# A minibinder for a Streptomyces TetR-like protein

The surface this binder covers is mostly helical, with a patch of leucine, valine and phenylalanine bordered by charged side chains. It belongs to a TetR-like C-terminal domain-containing protein from Streptomyces.

Target sequence: MSTAAPYRHVADRSELVATVAELGFQRLRDGLLPAVGGHNGRDHVVESGGAYLRRALDTPDFYRVLFGAEVQRVGHPGLGRAAEVAFAVLLEAVDAARFDRALRTKDARALAGSLWSVVHGAASLDIGGDLHAHVDVDVTSEDLVVETISVLTAP

Starting binder, with three helices: MSSKEKEERREKIMRVLRSFDEPGDYEDLIAYLERLAEEEEDPEVLEFIGLALEAARMALRKAQS

Predicted structure:
Amino acid sequence: MSTAAPYRHVADRSELVATVAELGFQRLRDGLLPAVGGHNGRDHVVESGGAYLRRALDTPDFYRVLFGAEVQRVGHPGLGRAAEVAFAVLLEAVDAARFDRALRTKDARALAGSLWSVVHGAASLDIGGDLHAHVDVDVTSEDLVVETISVLTAP
Amino acid sequence: MSSKEKEERREKIMRVLRSFDEPGDYEDLIAYLERLAEEEEDPEVLEFIGLALEAARMALRKAQS
Repeated sequence: MSTAAPYRHVADRSELVATVAELGFQRLRDGLLPAVGGHNGRDHVVESGGAYLRRALDTPDFYRVLFGAEVQRVGHPGLGRAAEVAFAVLLEAVDAARFDRALRTKDARALAGSLWSVVHGAASLDIGGDLHAHVDVDVTSEDLVVETISVLTAP
Repeated sequence: MSSKEKEERREKIMRVLRSFDEPGDYEDLIAYLERLAEEEEDPEVLEFIGLALEAARMALRKAQS
């Protein structure tokens, strides 16, 4: 005989949010996997950052949920694991580009972290509608990413 | 897409996220999300509901093991 209510599996909000974030980052990563055709390490890193940005802007409400206040406020440890999925693709792009002299002396994870920060910031500002509060309306988020990554990867 | 349509999509996605705050069990949440999916026509909202359903079903399986 069932005493249904006590034997139901009570939902865990933190677990649900972490799982949604992980699945969302897997979809984002899948959009980054196509090879980008740079002729040097800097071009490859720039193109990888651009691909991330374009993927984020193609599904802005997904991206906003993943990084929005509602998800961020939960602070679930699994959010770090979910973000590492997409981070790993950026790290691979940086590692593949290290044959470039300018990039060989840089810490690969630190550079990938800087790349992540730049692209995430540009995507978040664009999606949130805040990008042009202080930046010329003719400058796209992609322009900003390309410019900043070029500085980060300069010899 | 119009400002009104973007706001409506945003509100629908936030409603799905906020359903995680409601007291209840995973089975009730799954049933609710399935009903939302039956009513929804926007492809991005449907995709988000699909993620939420997958997450809830994974969590239910984990809780049963």

All structures and binding effects here are computed predictions, not experimental findings. Each trial makes one or two swaps in the working design, the best binder so far, and is compared with it.

1. Would M14V/Y26M make the complex more or less stable? Much less stable, by prediction. Binder M14 rests against target E70, while binder Y26 lies along target H9 through D12, touches L16 and makes hydrogen bonds there. The variant cannot be placed reliably on the target. Losing the tyrosine's broad contact is a plausible cause, but either swap could be responsible.

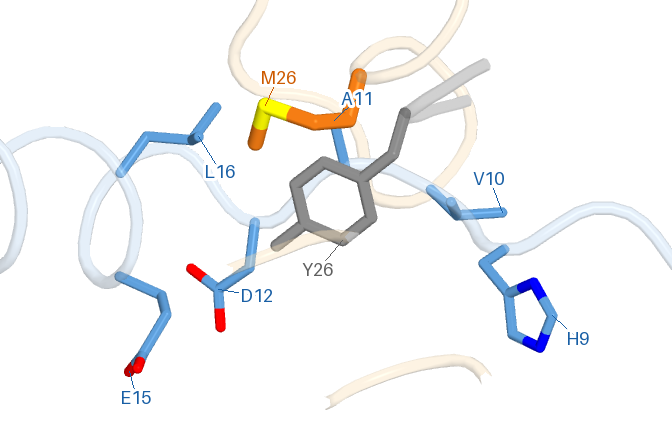
Y26M, overlaid on the earlier pose near target H9, D12 and L16, with the old side chain gray, the new one orange and target residues blue. Here and below, any dashes link polar atoms that lie close in one sampled model; the text goes by what most predictions agree on, which may be fewer bonds.

2. How does R9D change binding? Predicted binding stays about as it is. In the binder's first helix, R9 forms a salt bridge with target D61, and aspartate replaces that attraction with neighboring negative charges. The contacts do not explain why this costs so little. The working design keeps R9.

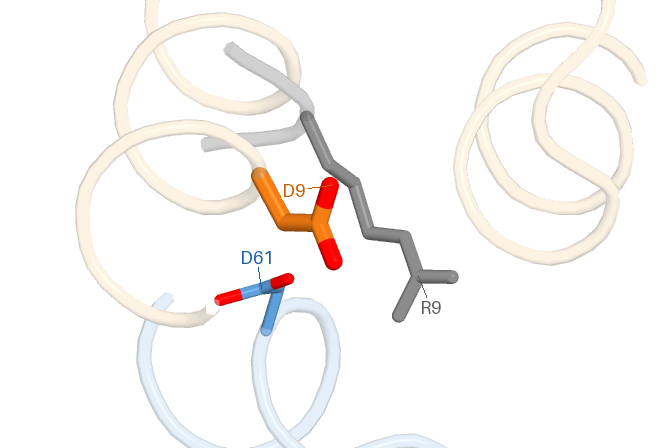
R9D beside target D61.

3. Is R18K beneficial, detrimental or neutral? Neutral, as modelled. Neither side chain at this first-helix position keeps a steady hold on the target, and the charge is preserved. Elsewhere, binder A55 and M58 lose touch with target V20 and L23, respectively, at no evident cost. R18 stays.

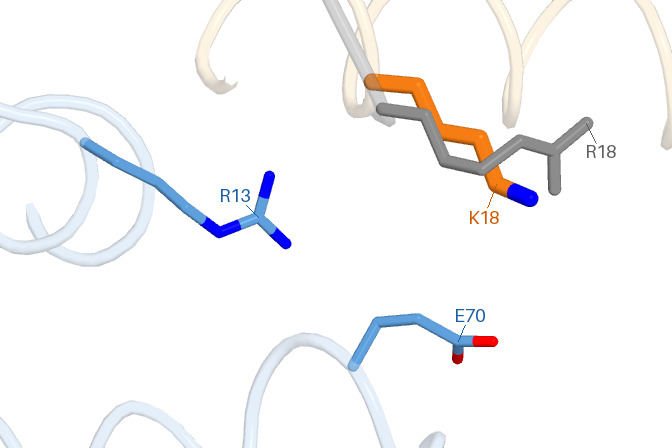
R18K with target R13 and E70.

4. Does D21E weaken or strengthen the association? It is predicted to do neither. Binder D21, in the first helix, pairs with target R13. The longer glutamate keeps that salt bridge and adds another to target R73, but remains near the negative target E70. An extra ion pair need not bring a gain, and D21 stays.

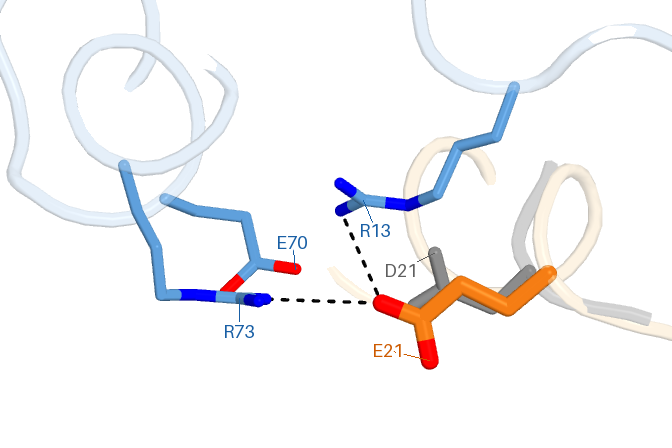
D21E among target R13, E70 and R73.

5. With E44M, is the complex more or less stable? The computed complex is far less stable. Binder E44, in the third helix, hydrogen-bonds to the backbone of target D61 and F62, despite D61's like charge. Methionine cannot make comparable bonds, and the variant's placement becomes uncertain. This suggests that the glutamate anchors the helix.

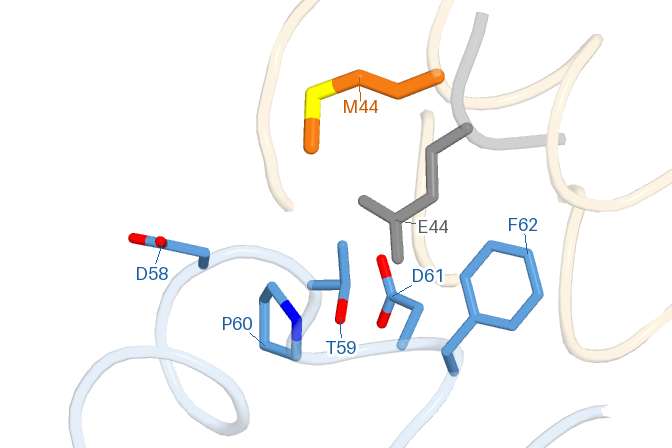
E44M overlaid on the earlier pose near target T59, D61 and F62.

6. What does E47V do to binding? It sharply erodes predicted binding. One turn further along the third helix, binder E47 lies against target R27 and forms a salt bridge with it. Valine is short and uncharged, and no dependable binding arrangement emerges. The lost charge pair is a likely reason.

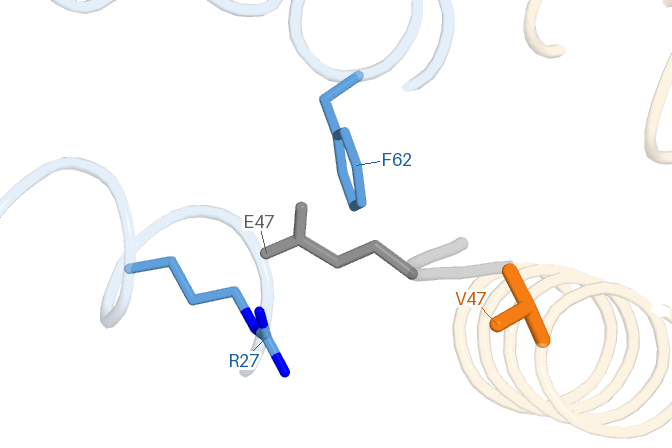
E47V overlaid on the earlier pose near target R27 and F62.

7. Which label fits D25S: beneficial, detrimental or neutral? Beneficial, in the prediction. In the loop before the binder's second helix, D25 touches target R8 and H9 and forms a salt bridge with R8. Serine keeps only the contact with R8, so the contacts do not account for the gain. D25S enters the working design.

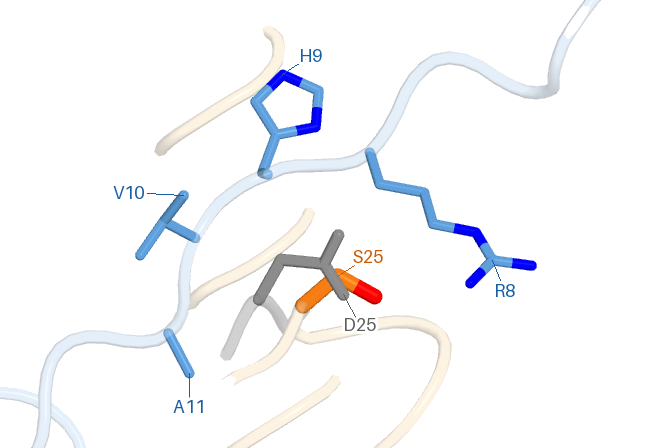
D25S beside target R8 and H9.

8. Does F48W weaken or strengthen the association? Neither, as computed. From the third helix, binder F48 sits against the nonpolar target residues V20, F62 and V65. Tryptophan meets the same partners, and binder M14 gains contact with target V65. The site seems to accept a larger ring without rewarding it, so F48 stays.

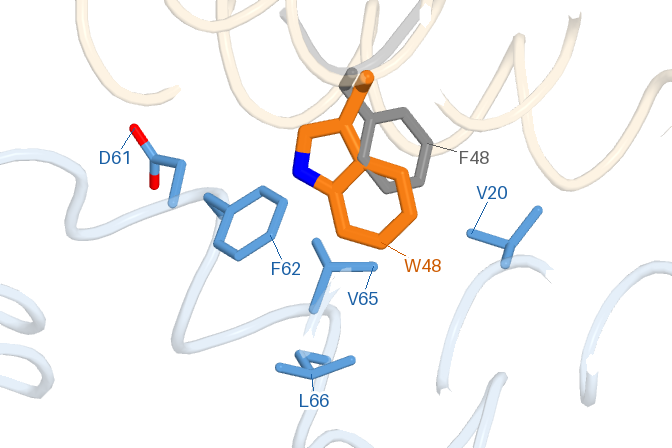
F48W with target V20, F62 and V65.

9. Would S25V leave the complex more or less stable? Much less stable, according to the model. Binder S25 touches target R8, whereas the valine variant has no trustworthy placement. Since aspartate and serine both serve here, the loop may need a small polar residue or a backbone shape that branched valine disfavors.

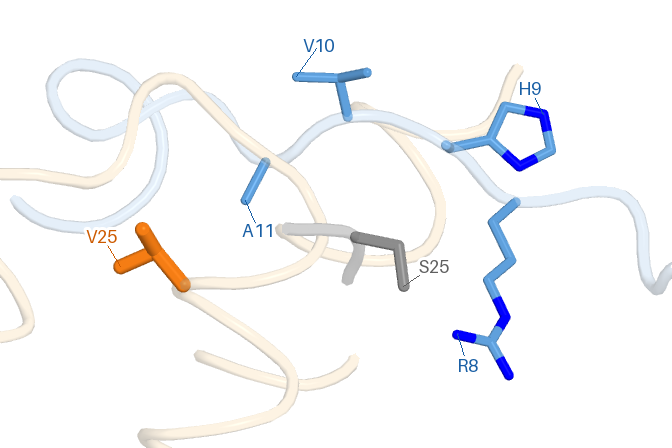
S25V overlaid on the earlier pose near target R8 and H9.

10. How does L17M affect binding? It leaves expected binding about the same. Binder L17, in the first helix, touches target V65 and E70. Methionine retains only V65, which suggests that this nonpolar contact is the more useful one. The working design keeps leucine.

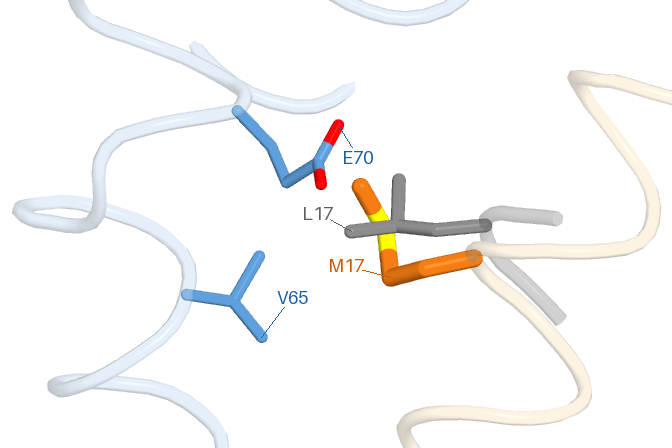
L17M near target V65 and E70.

11. Is E47F beneficial, detrimental or neutral? It is predicted to be strongly detrimental. Phenylalanine still reaches target R27 but cannot form glutamate's salt bridge, and binder L17 also loses contact with target E70. Both a small and a large hydrophobic residue fare badly at position 47, pointing to a need for the negative charge.

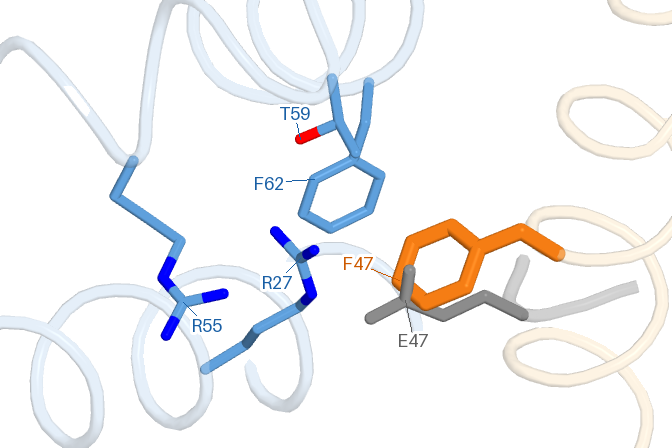
E47F beside target R27 and F62.

12. Does M58R weaken or strengthen the association? It strengthens the modelled association. Late in the third helix, binder M58 rests on target T19. Arginine only grazes target T19 and L23, while binder R9 gains contact with target P60. A charged side chain may suit this edge of the interface, though these contacts offer no clear explanation. M58R is carried forward.

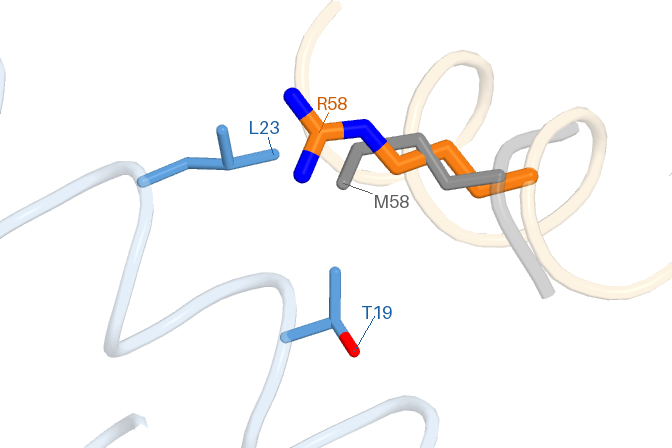
M58R near target T19 and L23.

13. With L51F/A59V, is the complex more or less stable? More stable, by prediction. Both swaps enlarge third-helix side chains. F51 keeps leucine's contacts with target L23 and F62 and adds G24 and R27. Where alanine only brushes target L16, V59 settles against both L16 and E15. Fuller packing probably helps, although neither swap can be credited alone. Both join the working design.

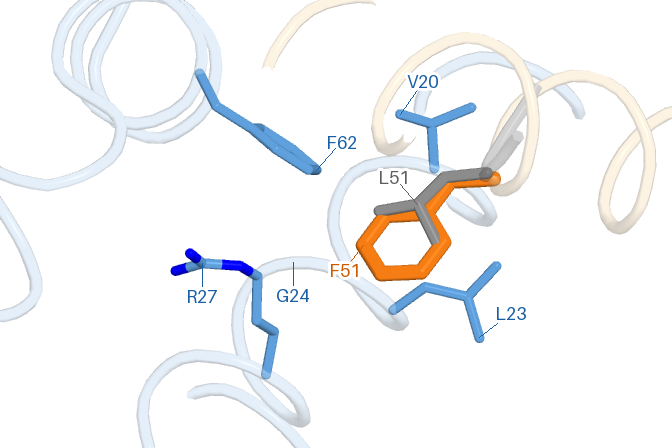
L51F with target L23, G24, R27 and F62.

14. What does L17R/R58K do to binding? It greatly erodes computed binding. Binder residue 17 trades its contact with target V65 for a salt bridge to E70. In the working design, R58 now touches target T19 and pairs with E22, and lysine preserves both interactions. The binder shifts, gaining some contacts but losing its R9 bridge to target D61 and its F20 contact with target V17. Putting charge at position 17 is the likelier cause, though it is not tested alone.

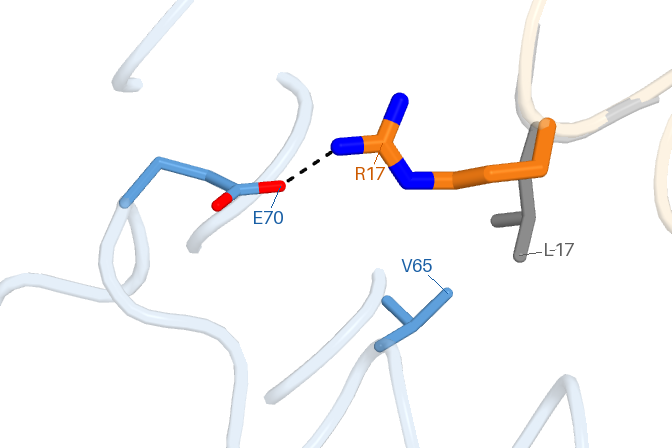
L17R near target V65 and E70, with the old binder overlaid on the new pose.

15. Is F20L/A56G beneficial, detrimental or neutral? Detrimental, as modelled. Binder F20, in the first helix, covers target L16, V17 and V20, and leucine no longer reaches V20. Binder residue 56 only skims target L16 either way, but glycine may loosen the third helix. The binder moves, bringing its I13 against target D61. Either swap could explain the loss.

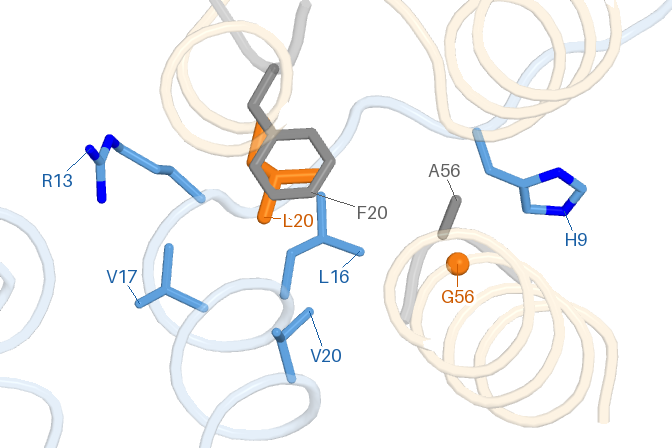
F20L/A56G with target L16, V17 and V20.

16. Does F20W/V59P weaken or strengthen the association? It is predicted to weaken it greatly. The binder shifts, and W20 leaves phenylalanine's nonpolar patch for target R8 and V10 through R13. P59 gives up valine's contacts with target E15 and L16 and merely grazes H9. Binder Y26 also loses target D12 and L16. An oversized ring, a proline-distorted helix or both may be responsible.

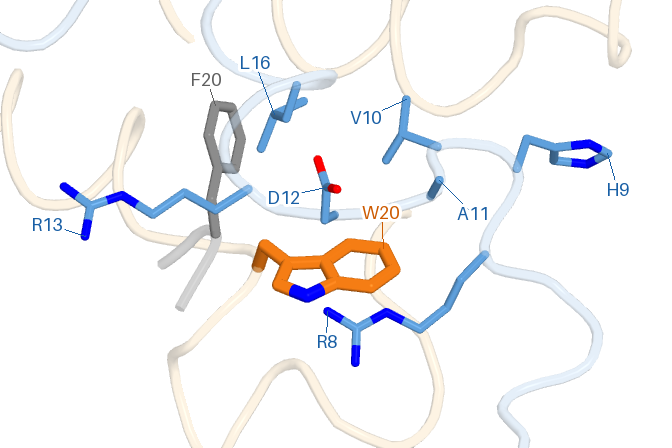
F20W near target R8, V10, D12 and R13.

The best design comes from trial 13 and carries D25S/L51F/M58R/A59V. Its interface is modelled with confidence, and it is predicted to bind far better than the starting binder.

Final sequence: MSSKEKEERREKIMRVLRSFDEPGSYEDLIAYLERLAEEEEDPEVLEFIGFALEAARRVLRKAQS

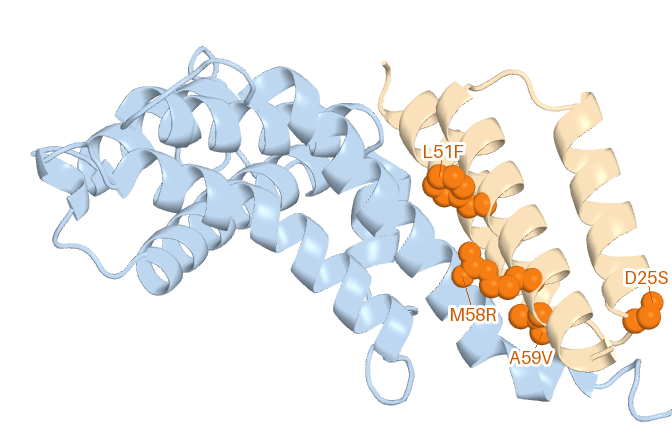
The final complex, with the target pale blue, the binder pale orange and side chains that differ from the start as orange spheres.

For this target, the predictions favor hydrophobic coverage of L16, V17, V20, L23, F62 and V65. Binder F20, F48 and F51 supply aromatic rings, flanked by L17 and V59, while Y26 touches target L16 and hydrogen-bonds to D12. The evidence for positions 20, 26, 51 and 59 comes from paired swaps.

Around that patch, they favor glutamate at binder position 44 for the backbone of target D61 and F62, glutamate at 47 for target R27, serine at 25 and arginine at 58 near target E22. Binder position 21 accepts either acid opposite target R13, and positions 9 and 18 tolerate the swaps tried.

The predictions argue against hydrophobic replacements at binder positions 25, 44 and 47. Less directly, they discourage charge at 17, resizing F20, replacing Y26, and putting glycine or proline in the third helix.